# Substitutions in a minibinder against a Propionispora STAS domain-containing protein

The target is a STAS domain-containing protein from Propionispora.

Target sequence: MSIWSKLDFRQVTITVSGEMFAEHVDMLKHNLLDRLQYGYHRVLLDMNSVREFPVSLIAVLAELRQRFAKHGGELVIDYQNGMIREWDS

Starting binder: MEKERIEKIVERAIKKLKEALKNEGEEIFFVHFDPDQKFESEEEAQRKAEEKLEKFGKARKKYKNKNAKKAIFEAAIGYVAALEIKYEEQLEQ

Modelled complex:
């Protein structure tokens, strides 16, 4: 525990499933922003059980990945059994 | 730093999309990113992002393969992120 306090990071897994509509995309956006506000700067979004989603989700995820990176964290997306990361090189 | 980040995002997206669609026999023709592009307004930047999302949406419906779905999804996220970063750079000047 003390080793991690210097980074002030918490990690959480959020799982979404089924068919997503525009209202669900908005709900997810706010949920992730709340996590970031409360100090969860490292999040794994598990989308492996999502059947359908609107393309607007892509824009939301693009914005949120940048926000998490700005806070020194990361939003990792697990989709189609593959993790999509934005680590610097 | 943001320029390097844009280049890395676009390169990664193009590479993975090329690999995934190569097995489907398709060329990557909708992922061209102009690094010198400018936006007349926020509405124009949003419209350009929406145009690309529509092209990615069509590609997403065309391919059922998991690797293709993942690659298209990742490429779309990367491309939109690159557009957003480019617009924000323009505002800071």
């Amino acid at each position: 525990m003390s080793i991690w306090s210097k980074l002030d990071f918490r990690q959480v897994t959020i799982t979404v499933s089924g068919e997503m509509f525009a209202e669900h995309v908005d709900m997810l956006k706010h949920n992730l922003l709340d996590r970031l506000q409360y100090g969860y700067h490292r999040v794994l979004l598990d989308m492996n059980s999502v059947r359908e989603f609107p393309v607007s989700l892509i824009a939301v995820l693009a914005e949120l990945r940048q926000r998490f990176a700005k806070h020194g964290g990361e939003l990792v997306i697990d989709y189609q059994n593959g993790m999509i990361r934005e680590w610097d090189s | 730093m943001e320029k390097e980040r844009i280049e890395k995002i676009v390169e990664r997206a193009i590479k993975k999309l090329k690999e995934a669609l190569k097995n489907e026999g398709e060329e990557i023709f909708f992922v061209h990113f102009d690094p010198d592009q400018k936006f007349e307004s926020e509405e124009e930047a949003q419209r350009k992002a929406e145009e690309k999302l529509e092209k990615f949406g069509k590609a997403r419906k065309k391919y059922k393969n998991k690797n293709a779905k993942k690659a298209i999804f990742e490429a779309a996220i990367g491309y939109v992120a690159a557009l957003e970063i480019k617009y924000e750079e323009q505002l800071e000047q």

The structures and outcomes described here are computed predictions, and none has been measured.

## K to M at position 8 and A to K at position 81

On this prediction, these substitutions would make binding much weaker than in the parent, the best design so far (here, the starting binder). In the parent, K8 on helix 1 rests against target D88, and A81 on helix 3 against target Q66. The variant has no reliable pose, so the loss cannot be traced to either substitution.

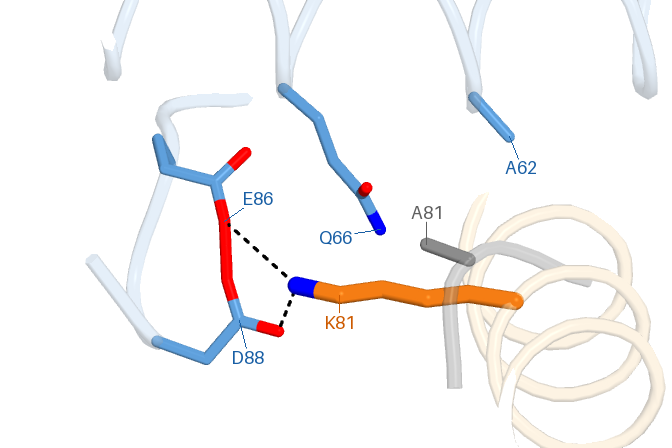
A to K at position 81 with target A62, Q66, E86 and D88; in close-ups, old side chains are gray, new ones orange and target residues blue. Each close-up shows one of several predicted models, with close polar atoms joined by dashes; some don't hold up in repeat predictions, and the text doesn't count them.

## L to F at position 53 and R to E at position 60

In silico, affinity declines sharply. On the parent's helix 2, L53 sits against target V55 and I58, while R60 contacts target F53 and hydrogen-bonds to its backbone. A ring may crowd the first site, and a carboxylate cannot donate a hydrogen bond at the second, but no dependable complex emerges to test either idea.

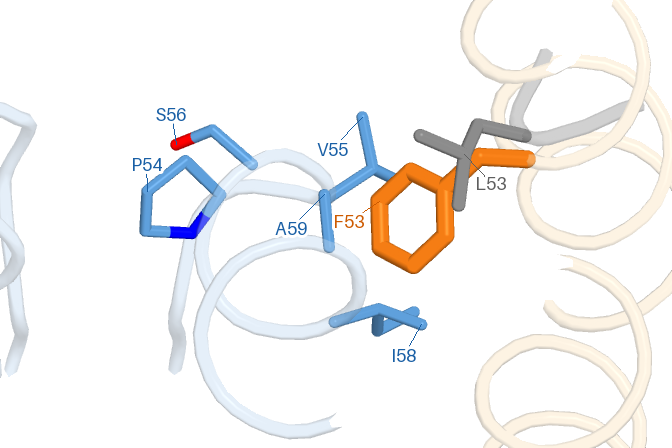
L to F at position 53, overlaid on the parent's pose, near target V55, I58 and A59.

## R to Y at position 60

Toward the target, this variant is predicted to be neither stronger nor weaker, and the parent stays. Binder Y60 leaves target F53 for I84, W87 and D88, hydrogen-bonding to D88. The binder shifts, bringing more of helix 2 against target W87 while helix 3 loses contacts with target M47, Q80 and G82. The gains and losses appear to cancel.

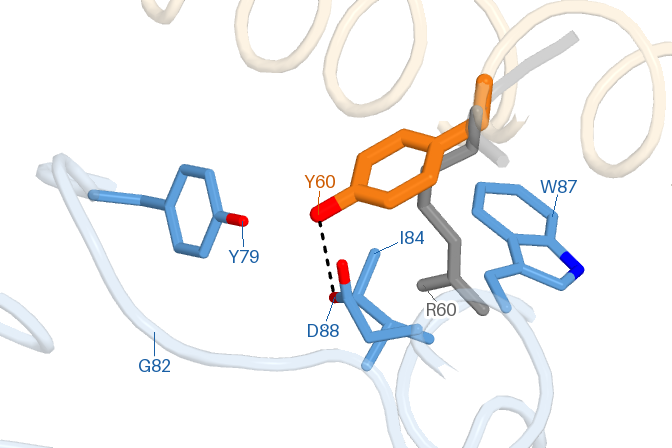
R to Y at position 60, with the parent overlaid on the new pose, near target I84, W87 and D88.

## I to L at position 77

The modelled variant is a better binder and becomes the parent. Binder L77, on helix 3, meets the same hydrophobic target residues as the isoleucine did: I58, L61 and A62. Binder K70 also gains contact with target Q80. Leucine branches farther from the backbone and favors helices, which may help it settle into this patch.

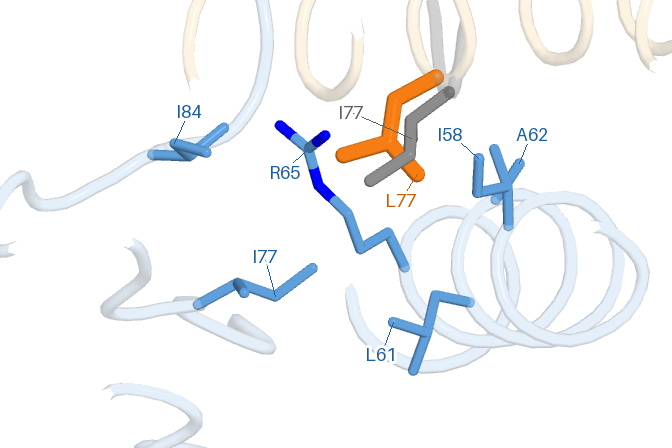
I to L at position 77, with target I58, L61 and A62.

## G to N at position 78

Under this substitution, predicted affinity goes down steeply. Binder G78 has no consistent partner, whereas N78 hydrogen-bonds to target R65. Elsewhere, binder R60 loses its hold on target F53, and binder R12 leaves target W87. In this parent, the new bond may not repay those losses, so it pays to look beyond the substituted residue.

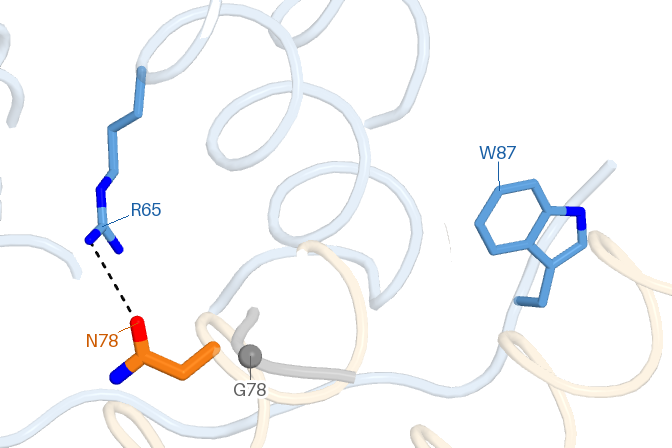
G to N at position 78, with target R65 and W87.

## E to Q at position 84 and I to L at position 85

On this prediction, the pair would leave binding about the same, and it is not kept. Binder Q84 retains contact with target E63, sheds a like charge and adds a hydrogen bond to target Q66. Binder L85 lies more fully against Q66 than I85 does. These contacts look favorable and do not explain the lack of gain.

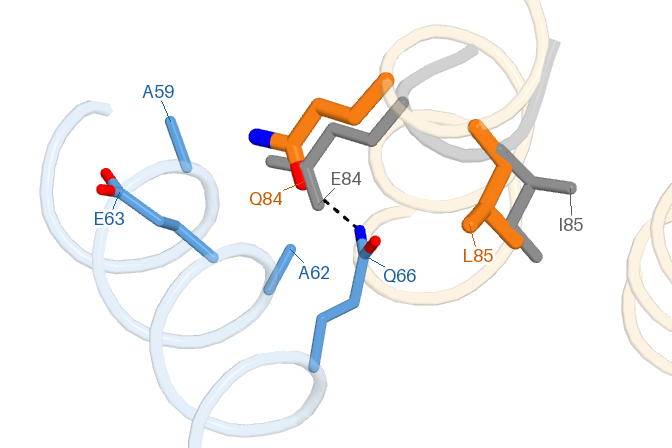
E to Q at position 84 and I to L at position 85, with target E63 and Q66.

## R to W at position 5, K to Q at position 8 and E to R at position 88

In silico, affinity falls far below the parent's, and the pose is uncertain. In the parent, R5 has no lasting target contact, K8 only grazes target D88, and E88 forms a salt bridge with target K70. Arginine at 88 would replace that attraction with repulsion, a plausible cause that this variant does not isolate.

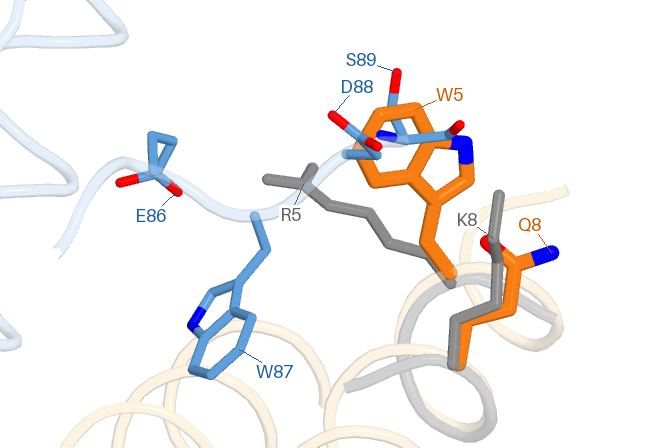
R to W at position 5 and K to Q at position 8, overlaid on the parent's pose, near target E86, W87, D88 and S89.

## K to Y at position 66 and E to Y at position 88

This variant is predicted to be much the weaker binder, with no trustworthy placement on the target. The parent's K66 lies against target Q80, and its E88 pairs with target K70. Tyrosines remove both charges and put bulky rings beside polar partners; either change could be responsible.

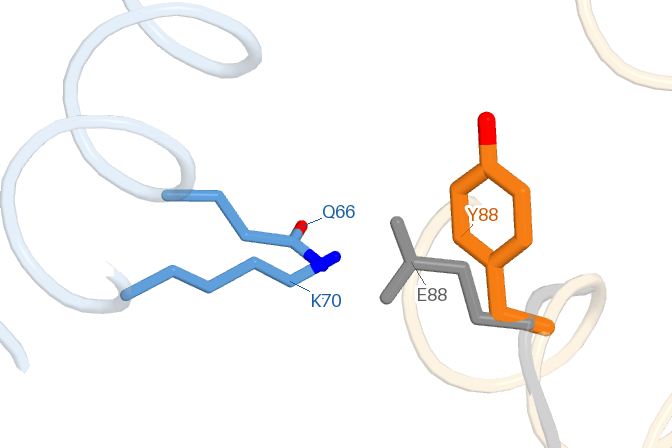
E to Y at position 88, overlaid on the parent's pose, with target Q66 and K70.

## R to I at position 60 and E to K at position 84

The modelled variant binds better and becomes the parent. Binder K84 turns a like-charge contact with target E63 into a salt bridge and also meets target Q66. Binder I60 gives up the backbone hydrogen bond and only brushes target F53, I58 and Y79, while binder E88 loses its salt bridge. The charge reversal is an attractive explanation, but the two substitutions are not tested separately.

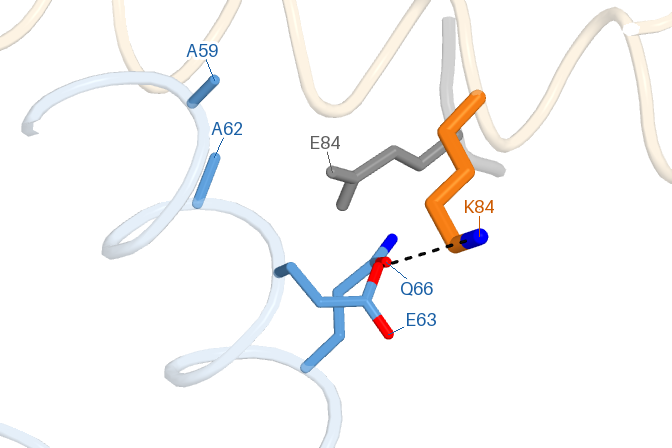
E to K at position 84, with target E63 and Q66.

## F to H at position 73 and E to S at position 74

Under these substitutions, predicted affinity drops heavily and no clear pose remains. The parent's F73, on helix 3, nestles among target M47, F53, I58, I77, Y79 and I84. Smaller, more polar histidine probably suits this hydrophobic pocket poorly. Serine at 74 removes a like charge near target D88 but also shortens a side chain resting on target I84, so it may contribute.

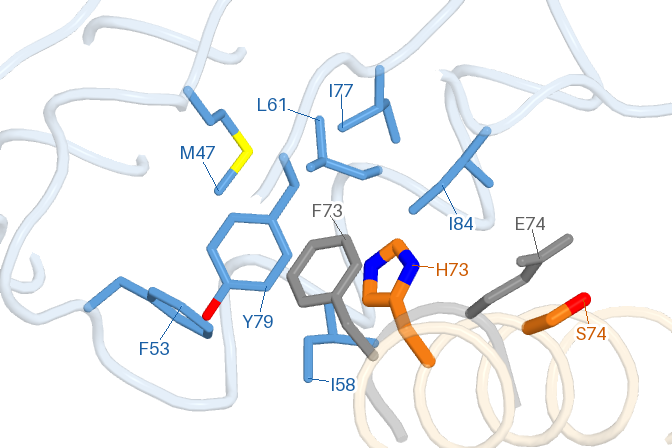
F to H at position 73 and E to S at position 74, overlaid on the parent's pose, with target F53, I58, Y79 and I84.

## I to Y at position 60

On this prediction, tyrosine would make binding much weaker. Binder Y60 again reaches target I84, W87 and D88, hydrogen-bonding to D88, and the shifted binder gains contacts on target W87 while losing others on V55, Q80 and G82. A similar move was neutral earlier, but the comparison is now with a better parent, whose advantage may depend on the unshifted pose.

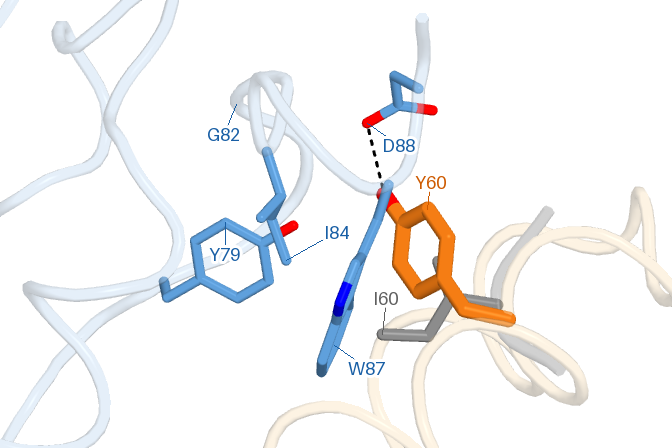
I to Y at position 60, with the parent overlaid on the new pose, near target I84, W87 and D88.

## F to V at position 73, A to L at position 76 and L to Y at position 77

In silico, affinity declines greatly, and the binder cannot be placed with confidence. In the parent, F73 fills the hydrophobic pocket, A76 meets target I58, and L77 contacts target I58, L61, A62 and R65. Shrinking the first while enlarging the others probably spoils the fit of helix 3, though their separate effects are unknown.

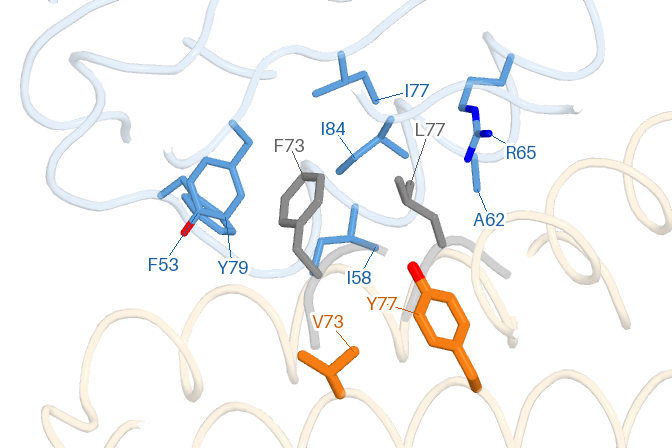
F to V at position 73 and L to Y at position 77, overlaid on the parent's pose, with target F53, I58, A62 and R65.

## I to Y at position 60, K to R at position 61 and K to Q at position 84

This variant is predicted to be the weaker binder. Binder Y60 again meets target I84, W87 and D88 in a shifted pose. Binder R61 replaces a faint contact with target E52 by meeting W87 and hydrogen-bonding to the E86 backbone. Binder Q84 trades the salt bridge for hydrogen bonds to the backbone of target A59 and E63. These additions apparently fail to offset the lost bridge and lost contacts on target Q80 and G82.

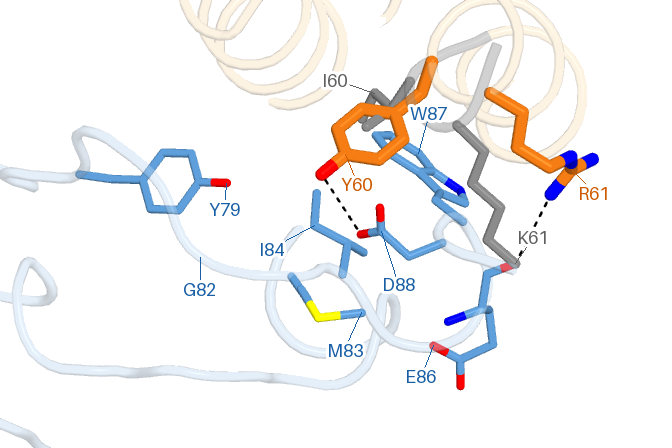
I to Y at position 60 and K to R at position 61, with the parent overlaid on the new pose, near target E86, W87 and D88.

## L to F at position 77

The modelled variant is a far worse binder. Binder F77 keeps the leucine's partners and also reaches target I77 and W87, while binder K70 loses target I84. Touching more residues does not guarantee a better fit: the rigid ring may be too large for a site that accommodates leucine.

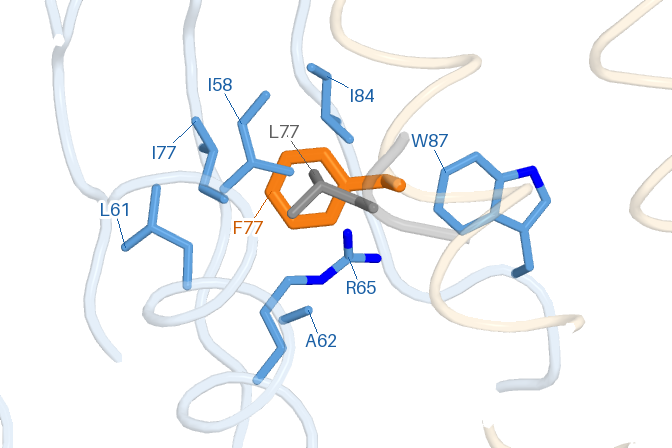
L to F at position 77, with target I58, L61, A62, R65, I77 and W87.

## L to V at position 53

Under this substitution, predicted affinity goes down. Binder V53 still contacts target V55 and I58 but no longer reaches A59. Leucine's extra length probably covers this hydrophobic stretch of target helix more completely.

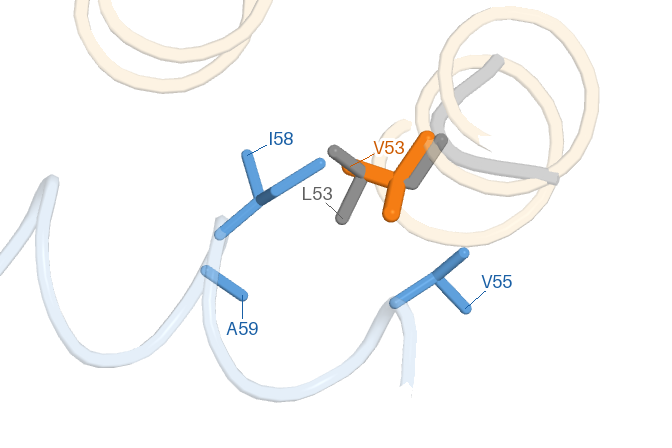
L to V at position 53, with target V55, I58 and A59.

## G to F at position 57

On this prediction, phenylalanine would make binding much weaker. Binder G57, on helix 2, only skims target V55. F57 presses against target V55, I58 and I84, while binder F73 loses contact with target I84. A side chain here may intrude on space that the existing fit needs.

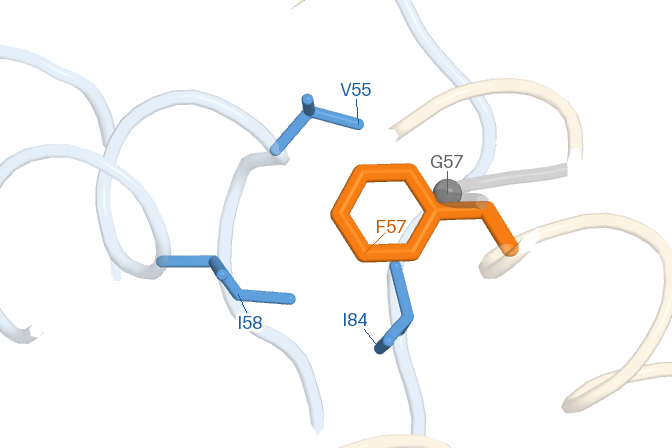
G to F at position 57, with target V55, I58 and I84.

## E to Y at position 74, L to I at position 77 and A to G at position 81

In silico, affinity ends up far below the parent's. Binder Y74 keeps target I84, adds W87 and hydrogen-bonds to the backbone of target I77 and Y79. However, binder I77 no longer reaches target R65, binder K70 loses target I84, and binder G81 makes only faint contacts. Undoing the earlier leucine gain and adding a helix-destabilizing glycine could both contribute.

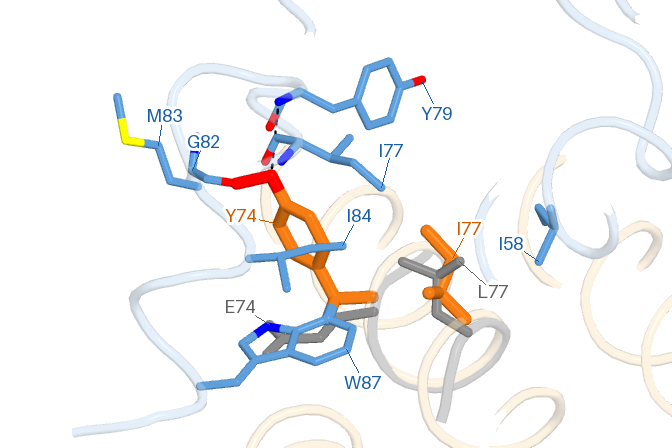
L to I at position 77 and E to Y at position 74, with target I58, I77, Y79, I84 and W87.

## G to N at position 57 and A to E at position 81

This variant is predicted to be a far weaker binder. Binder N57 reaches target I84. Binder E81, replacing an alanine that grazes target Q66, meets target A62 and forms a salt bridge with R65. Yet the pose shifts, and binder K66 and K70 lose contacts with target Q80, G82 and I84. Crowding at 57 would fit the phenylalanine result, though E81 may also move the binder.

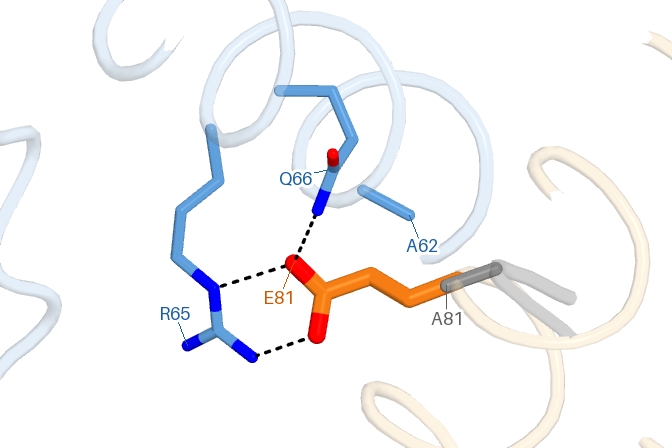
A to E at position 81, with target A62, R65 and Q66.

## K to E at position 66, A to I at position 68 and G to N at position 78

The modelled variant is a better binder and becomes the parent. Binder E66 keeps contact with target Q80 and adds a hydrogen bond to N81. Position 68 has no regular target contact before or after. Binder N78 again hydrogen-bonds to target R65, and binder L77 gains target I77.

Earlier, N78 alone was strongly unfavorable and cost the contacts of binder R60, which this parent no longer has. That background may matter, or the accompanying substitutions may compensate; none can be credited individually.

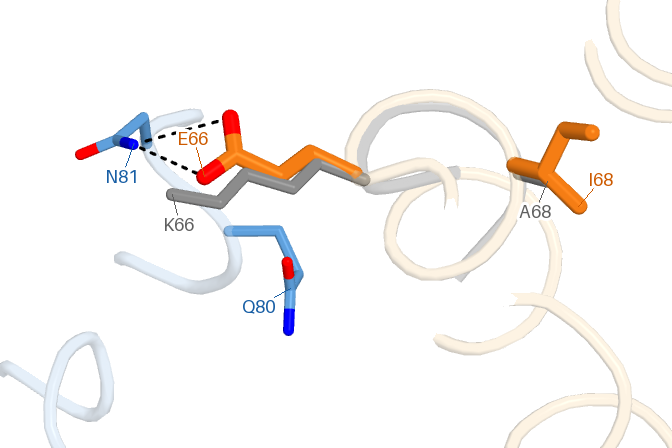
K to E at position 66 and A to I at position 68, with target Q80 and N81.

## The resulting design

The best design carries I60, E66, I68, L77, N78 and K84. It is predicted to bind far better than the starting binder, with a confidently modelled interface.

Final binder: MEKERIEKIVERAIKKLKEALKNEGEEIFFVHFDPDQKFESEEEAQRKAEEKLEKFGKAIKKYKNENIKKAIFEAALNYVAALKIKYEEQLEQ

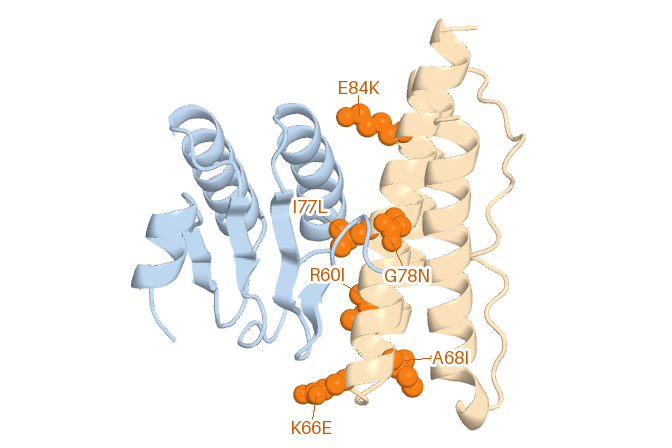
The final complex, with the target pale blue, the binder pale orange and side chains that differ from the start as orange spheres.

## What this target wants from a binder

The predictions favor a hydrophobic core on binder helix 3. F73 fills the pocket formed by target M47, F53, I58, I77, Y79 and I84, although it was only replaced alongside other substitutions. Position 77 prefers leucine to isoleucine or phenylalanine against target I58, L61 and A62, with small A76 and V80 alongside. On helix 2, position 53 prefers leucine to valine, and glycine at 57 leaves room for close approach.

Around that core, the predictions favor polar partners: binder E66 for target N81, K84 for target E63 and, depending on context, N78 for target R65. Each was beneficial only as part of a combination.

They disfavor added bulk at 57, aromatic rings at 77, and tyrosine at 60, which draws the binder toward target W87 without improving it. New hydrogen bonds and salt bridges tend not to pay when they cost the contacts of helix 3 with target Q80, G82 and I84.